# Refining a minibinder against a DUF222 domain-containing protein

A leucine on one of the target's helices, with charged residues close by, formed the hub of this binding site. The target was a DUF222 domain-containing protein, or possibly one domain of it, and the binder had 67 residues. The starting design laid its first helix over that leucine and its second against neighboring target helices.

Target sequence: MNHYAIRVRDHWTQHAPERMAALEDPERFFSDLGAQIAAEVSDLAGRLEENPALSVEMRRSSGQTYLKDASRRMTARKIAEEVMMNQHLAWAGDPSLPLDQAREEWEQTRASDENLIAWAERAQDSPYPMHSTVELEDKATEWALPTEFLLGLLEAEIPREYLEANREVLAEAATIRFLREVH

Starting binder: MEYTEAEQLARIVFDIIADSADDGADKRNTIRLLWAAVAYFDSRGMISKDVKEALEEEIRELAERSR

The predicted pose of the binder on its target:
């Protein structure tokens, strides 16, 4: 379990005990979430570092919020970490927002399962394999689905009917994605 | 709108995050990340109230187009 996972778990323990109690396997959930956050931080930091003028501006702007400790200097990685942690912690500490109301709001705005159908249909229409093992595993992580489930979807005669037959798998995955995003 | 140096930094970071939505990635997650970024900039005193409100309005417009 990485330090992002520890921070999020500790925050949930302190500020969102009902969400913590709803988890079936907290250790696995936070370990997976921590790995996701690490990847997101690395990606955002990389995007920020690709802009050399941004590095210059960050150094100049840090003088406005002077910190005596060098570990508190603004860097691309520090900004990425703070923004990502702010996103992942934002809702966990709001006791006035009931989880079921937040879930209803999320359900109205989330990525549609139609995207999975379209993805599978595009792959099935190709005369060549469309996805590597790594790409498939990345998709599984994104949707919080077992990789084996996505393989079954790719092989299904009618992807829409495959998803309809497996609503519980999709519902569990949606719950996992909701809990990752709402916190 | 005229930006201070801190606001220019915040603007650049905001635009970098917003551009990731054009890659066909999870646009809803991008929208939530933009809200987190604006909150971070505000907490650091990097942006004025007027700039904060302008960025927030841009996020709302992006979210409506992404539906």
């Amino acid at each position: 379990m990485n330090h992002y996972a520890i921070r999020v778990r500790d925050h949930w323990t302190q500020h969102a005990p009902e969400r913590m109690a709803a988890l079936e396997d907290p250790e696995r959930f936070f370990s997976d979430l921590g790995a996701q956050i690490a990847a997101e931080v690395s990606d955002l930091a990389g995007r920020l570092e690709e802009n050399p003028a941004l590095s210059v501006e960050m150094r100049r702007s840090s003088g406005q919020t002077y910190l005596k400790d060098a570990s508190r200097r603004m860097t691309a990685r520090k900004i990425a970490e703070e923004v990502m942690m702010n996103q992942h912690l934002a809702w966990a500490g709001d006791p006035s927002l009931p989880l079921d109301q937040a879930r209803e709001e999320w359900e109205q705005t989330r990525a549609s399962d139609e995207n999975l159908i379209a993805w599978a249909e595009r792959a099935q229409d190709s005369p060549y394999p469309m996805h590597s093992t790594v790409e498939l595993e990345d998709k599984a992580t994104e949707w919080a689905l077992p990789t084996e489930f996505l393989l079954g979807l790719l092989e299904a005669e009618i992807p829409r009917e495959y998803l309809e037959a497996n609503r519980e798998v999709l519902a569990e995955a949606a719950t996992i994605r909701f809990l990752r995003e709402v916190h | 709108m005229e930006y201070t140096e801190a606001e220019q930094l915040a603007r650049i970071v905001f635009d970098i995050i917003a551009d990731s939505a054009d890659d066909g990635a999870d646009k809803r997650n991008t929208i939530r990340l933009l809200w987190a970024a604006v909150a971070y900039f505000d907490s650091r005193g990097m942006i004025s109230k007027d700039v904060k409100e302008a960025l927030e309005e841009e996020i709302r417009e992006l979210a409506e187009r992404s539906r």

All structures and binding effects described here were computed, and none was measured in a laboratory. At each step, a script applied one or more replacements to the running best, initially the starting design.

Step 1. For the variant combining D26L and R32M, predicted binding to the target deteriorated sharply. The binder's Asp26, in the loop between its helices, had made no steady target contact, while Arg32 on the second helix only grazed the target's Gln87, Trp91 and Glu181. The variant could not be placed on the target with confidence. Both replacements traded a charge for a greasy side chain, but the sparse original contacts did not explain the loss, and neither could be blamed alone. Both were dropped.

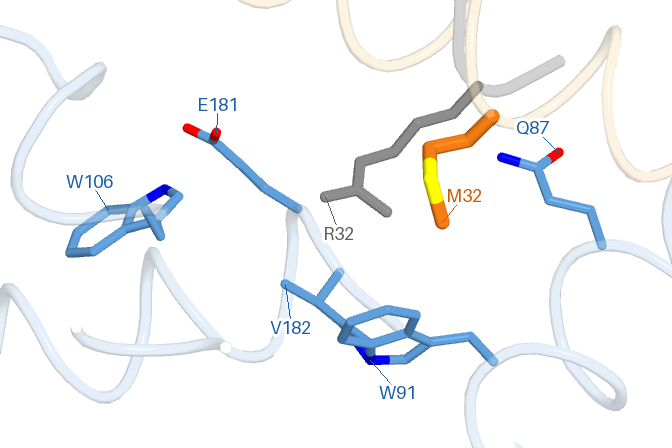
R32M near the target's Gln87, Trp91 and Glu181, with the old side chain in gray, the new one in orange and target residues in blue. These views use one predicted model apiece and draw its polar contacts as dashes; the text counts only contacts that most of the models share.

Step 2. What D23N produced was essentially unaltered predicted binding. Asp23, on the binder's first helix, had formed a salt bridge with the target's Arg47. Asparagine has a similar shape but no charge, and it made no lasting target contact. The binder's Ser20 picked up a hydrogen bond to Arg47, which may have compensated. The running best kept Asp23.

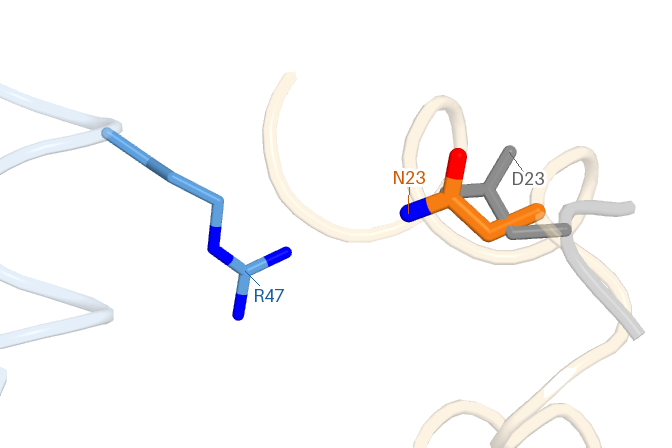
D23N beside the target's Arg47.

Step 3. Bearing I16M, the binder was predicted to bind less strongly. Ile16 on the first helix had rested against the target's Arg47, Leu48 and Leu54, whereas the methionine variant had no reliable modelled position. Methionine is also hydrophobic, but longer and more flexible, so this patch may have suited the compact, branched shape of isoleucine. Ile16 stayed.

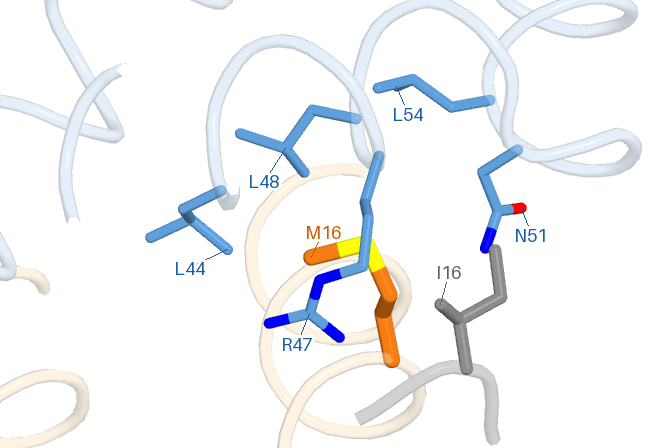
I16M among the target's Leu44, Arg47, Leu48, Asn51 and Leu54.

Step 4. L9I against the running best came out stronger in the prediction. Leu9 on the first helix had pressed against the target's Leu54, Glu57 and Met58, and in this model isoleucine retained Glu57 and Met58. On the second helix, the binder's Arg32 gained contact with the target's Trp91. Moving the side chain's branch closer to the backbone may have let the binder settle a little differently, though the local contacts alone did not account for the gain. L9I was carried forward.

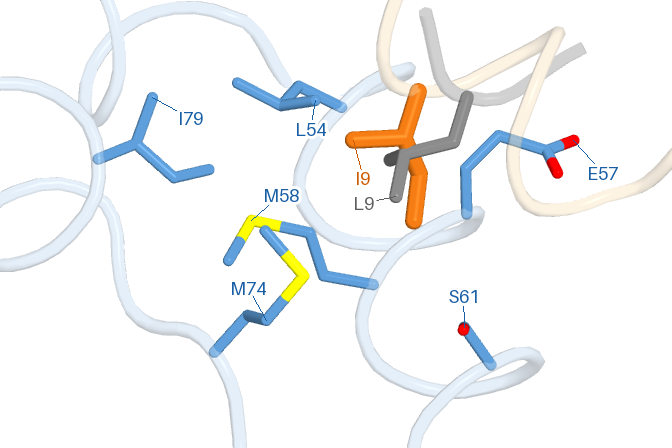
L9I with the target's Leu54, Glu57 and Met58 among the surrounding residues.

Step 5. Relative to the running best, I12H together with A36Y made the predicted interaction far weaker. The binder's Ile12, on the first helix, had covered the target's Ala53, Leu54 and Glu57, and Ala36, on the second, had lain against Asn86 and Gln87. No trustworthy arrangement emerged for the variant. Histidine brought a polar ring to a largely nonpolar contact, and tyrosine added bulk where only a methyl group had been. Either could have been responsible, and neither was kept.

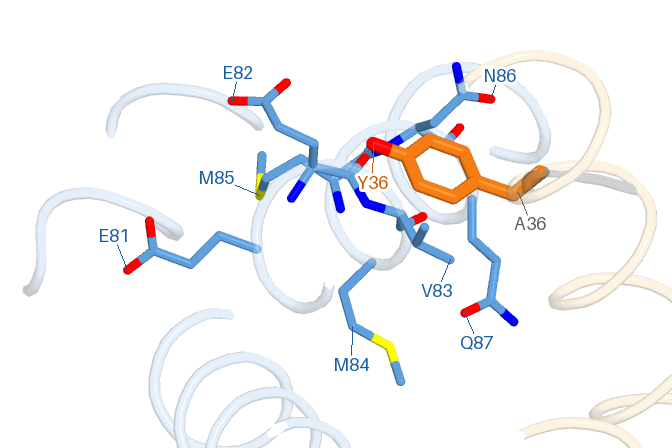
A36Y near the target's Val83, Asn86 and Gln87, with the variant laid onto the earlier design's pose.

Step 6. I9F greatly weakened predicted affinity for the target. The binder's Ile9 had fitted against the target's Glu57 and Met58, but with phenylalanine there the placement became uncertain. Since leucine and isoleucine had both been accommodated, the likely trouble was the size and rigidity of the aromatic ring. Ile9 remained.

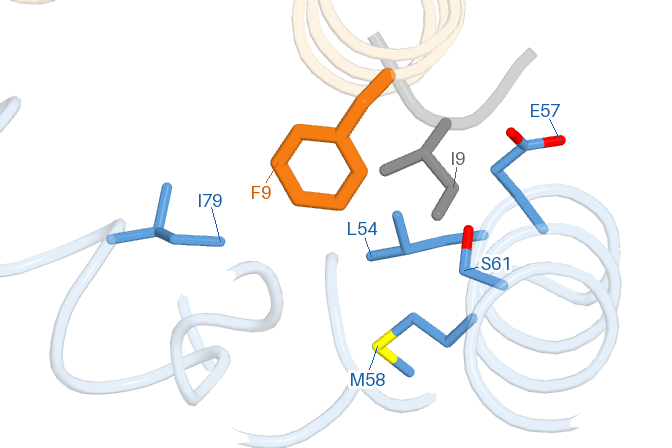
I9F beside the target's Leu54, Glu57 and Met58.

Step 7. For the R32L variant, computed binding deteriorated. In the running best, the binder's Arg32 leaned on the target's Trp91 and formed a salt bridge with Glu181. Leucine preserved the Trp91 contact but could not pair with the acid, and the binder shifted on the target. Arginine offers both a hydrocarbon stem and a charged tip, and this position appeared to use both. The replacement was discarded.

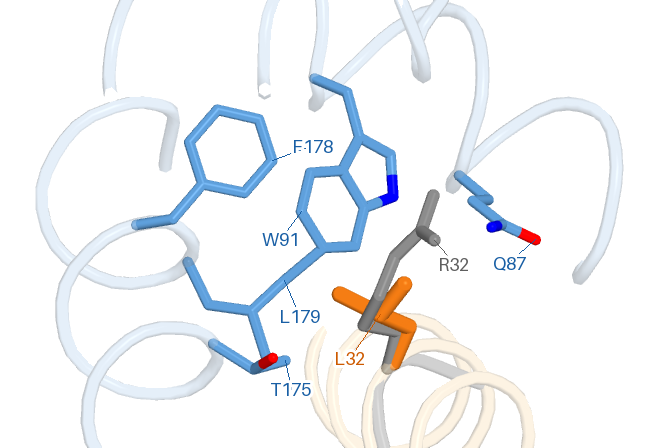
R32L near the target's Gln87 and Trp91, with the old binder laid onto the new pose.

Step 8. What Q8R produced was tighter modelled binding. Gln8 on the binder's first helix had already touched the target's Glu57. Arginine kept that contact and added a salt bridge to the same residue. Giving a nearby acid an oppositely charged partner, without giving up packing, plausibly explained the improvement. Q8R joined L9I in the running best.

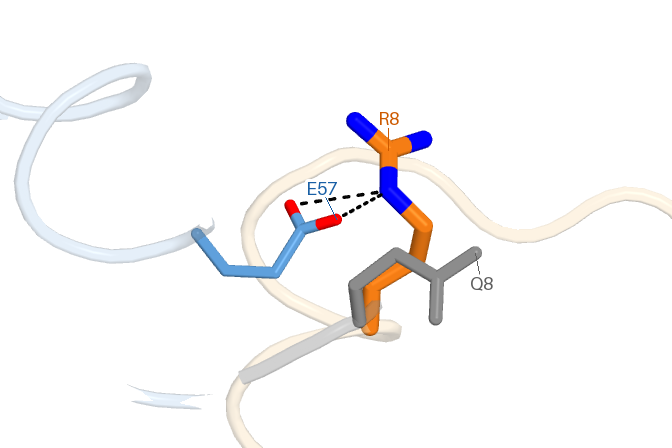
Q8R beside the target's Glu57.

Step 9. Bearing L33V and R44V, both on its second helix, the binder was expected to bind more strongly. Leu33 had contacted the target's Val83, Met84 and Gln87, while the smaller valine reached only Met84. Arg44 had just brushed the target's Met74, and Val44 had no consistent contact. The binder's Tyr40 also lost touch with the target's Val83. Less bulk might have eased the helix's fit, but these thinner contacts offered no clear explanation, and the credit could not be divided. Both replacements were carried forward.

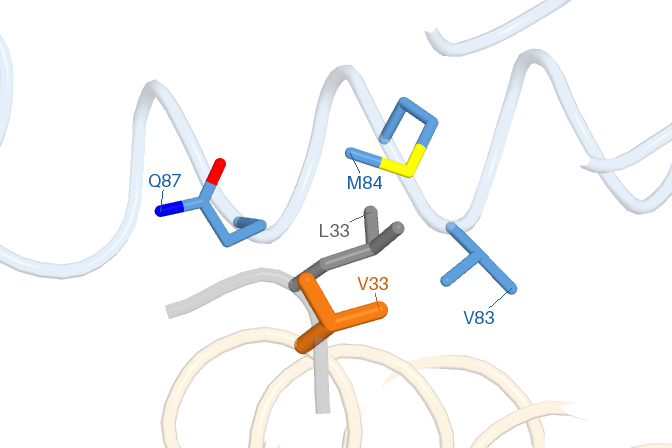
L33V facing the target's Val83, Met84 and Gln87.

Step 10. E5S and the running best were about equivalent in predicted binding. Glu5, early in the first helix, had formed a salt bridge with the target's Arg60 in the starting design, but by now only skimmed Arg60, Ser61 and Gln64. Serine made similarly faint contact with Glu57, Ser61 and Gln64, suggesting a position that contributed little. Farther away, the binder's Arg28 lost its packing on the target's Trp106 and a hydrogen bond to Thr109, at no evident cost. Glu5 was retained.

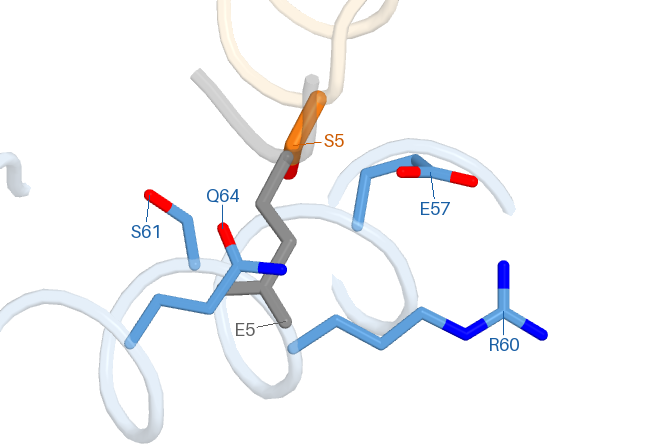
E5S near the target's Glu57, Arg60, Ser61 and Gln64.

Step 11. Relative to the running best, I16Y with A36L made the computed interaction much weaker. The binder's Ile16 had nestled against the target's Leu48 and Asn51. Ala36 had touched the target's Asn86 and Gln87, with its backbone hydrogen-bonded to Asn86. The variant yielded no dependable model of the complex. Each replacement enlarged a side chain in close contact with the target, so crowding was plausible on either helix. The pair was set aside.

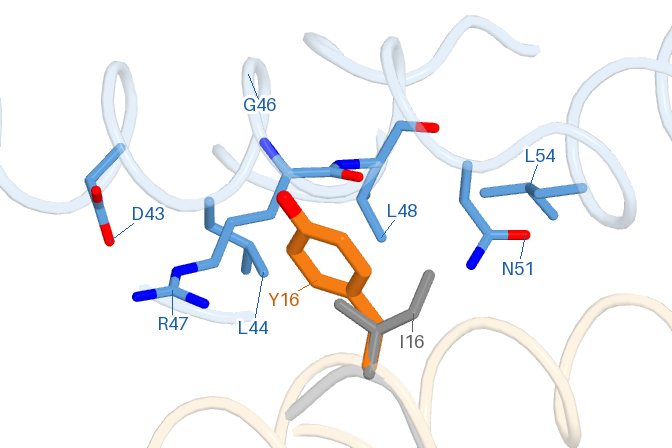
I16Y near the target's Arg47, Leu48, Asn51 and Leu54, with the variant laid onto the earlier design's pose.

Step 12. I12F cut predicted affinity substantially. The binder's Ile12 had spanned the target's Ala53, Leu54 and Glu57, and phenylalanine kept Ala53 and Leu54 but met Asn51 in place of Glu57. Other packing disappeared too: the binder's Arg8 on Glu57, Val13 on Leu54 and Arg28 on Trp106. The ring seemed to make room for itself at its neighbors' expense. Ile12 stayed, and a ring there had also featured in the paired replacements of step 5.

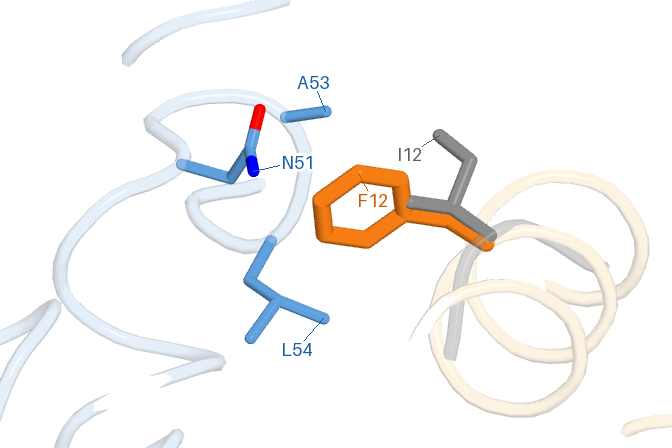
I12F against the target's Asn51, Ala53 and Leu54, with the old binder laid onto the new pose.

Step 13. For the A36W variant, predicted binding fell steeply. Tryptophan touched the target's Gln87 and Ala90 but gave up alanine's packing and backbone hydrogen bond with Asn86. The binder moved, its Ile9 lost a contact it had by then with the target's Leu54, and its Arg28 lost packing on Trp106 and a hydrogen bond to Thr109. Position 36 probably needed to be small for the backbone to approach Asn86. That reading also fitted the tyrosine and leucine variants, although those carried other replacements. Ala36 was kept.

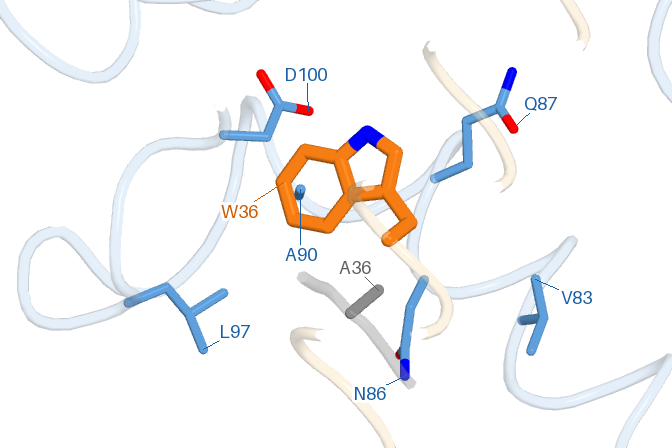
A36W near the target's Val83, Asn86, Gln87 and Ala90.

Step 14. What A37L produced was far weaker predicted binding. Like the alanine it replaced on the second helix, leucine sat against the target's Val83, and the binder's Ile17 even gained contact with the target's Leu44. However, the backbone hydrogen bond from the binder's Ala36 to the target's Asn86 vanished. The longer side chain probably propped the helix away from the surface. The running best kept Ala37.

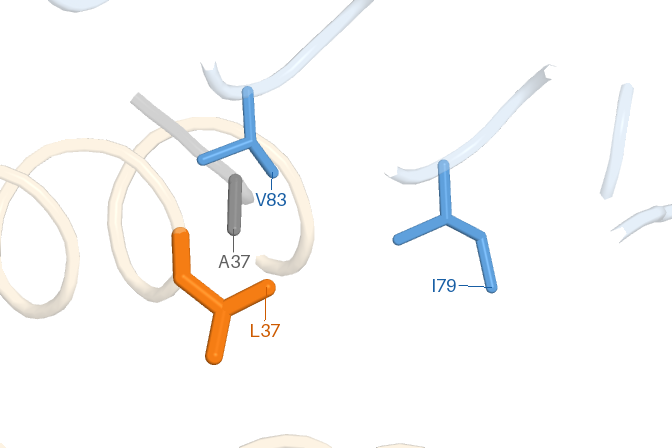
A37L beside the target's Ile79 and Val83.

Step 15. Bearing D23E, the binder was predicted to bind with about the same strength. Glutamate preserved the salt bridge that the binder's Asp23 had made with the target's Arg47, despite its extra methylene group. Together with the asparagine result, this suggested a forgiving position among the polar side chains tried. The replacement was not adopted.

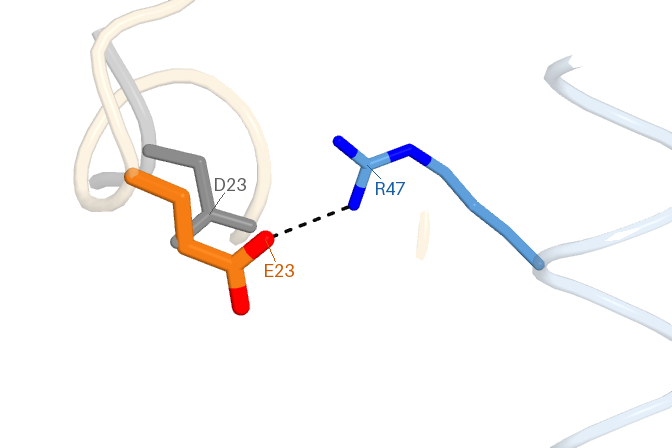
D23E beside the target's Arg47.

The best design overall was the one reached in step 9, carrying Q8R, L9I, L33V and R44V. It was predicted to bind far better than the starting design, and its interface was modelled with confidence.

Final binder: MEYTEAERIARIVFDIIADSADDGADKRNTIRVLWAAVAYFDSVGMISKDVKEALEEEIRELAERSR

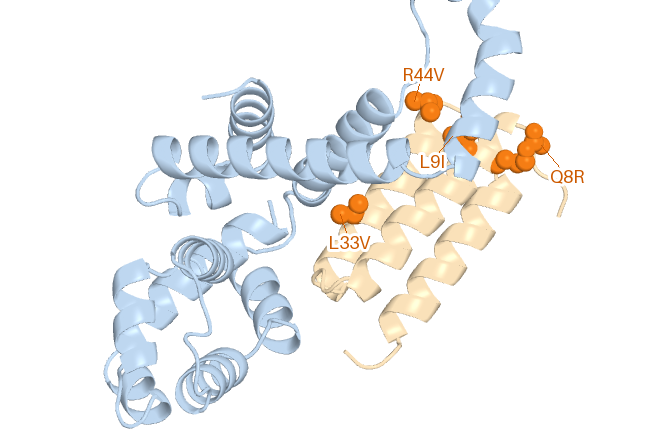
The whole final complex, with the target in pale blue, the binder in pale orange and side chains that differ from the start as orange spheres.

On the first helix, the predictions favored aliphatic side chains of moderate size: Ile9, Ile12, Val13 and Ile16 covering the target's Leu48, Leu54 and Met58. They also favored Arg8 paired with the target's Glu57, even with the like-charged Arg60 nearby. Binder positions 5 and 23 tolerated the polar alternatives tried.

On the second helix, the predictions favored alanine at 36 and 37, close to the target's Asn86 and Val83, and arginine at 32, reaching toward Glu181. The binder's Arg28 engaged the target's Trp106, Thr109 and Glu181 but was never varied, and the valines at 33 and 44 were supported only as a pair. The changes to avoid, by these predictions, were aromatic rings at 9 or 12, methionine at 16, leucine at 32, and bulk at 36 or 37 that cost the backbone hydrogen bond to the target's Asn86.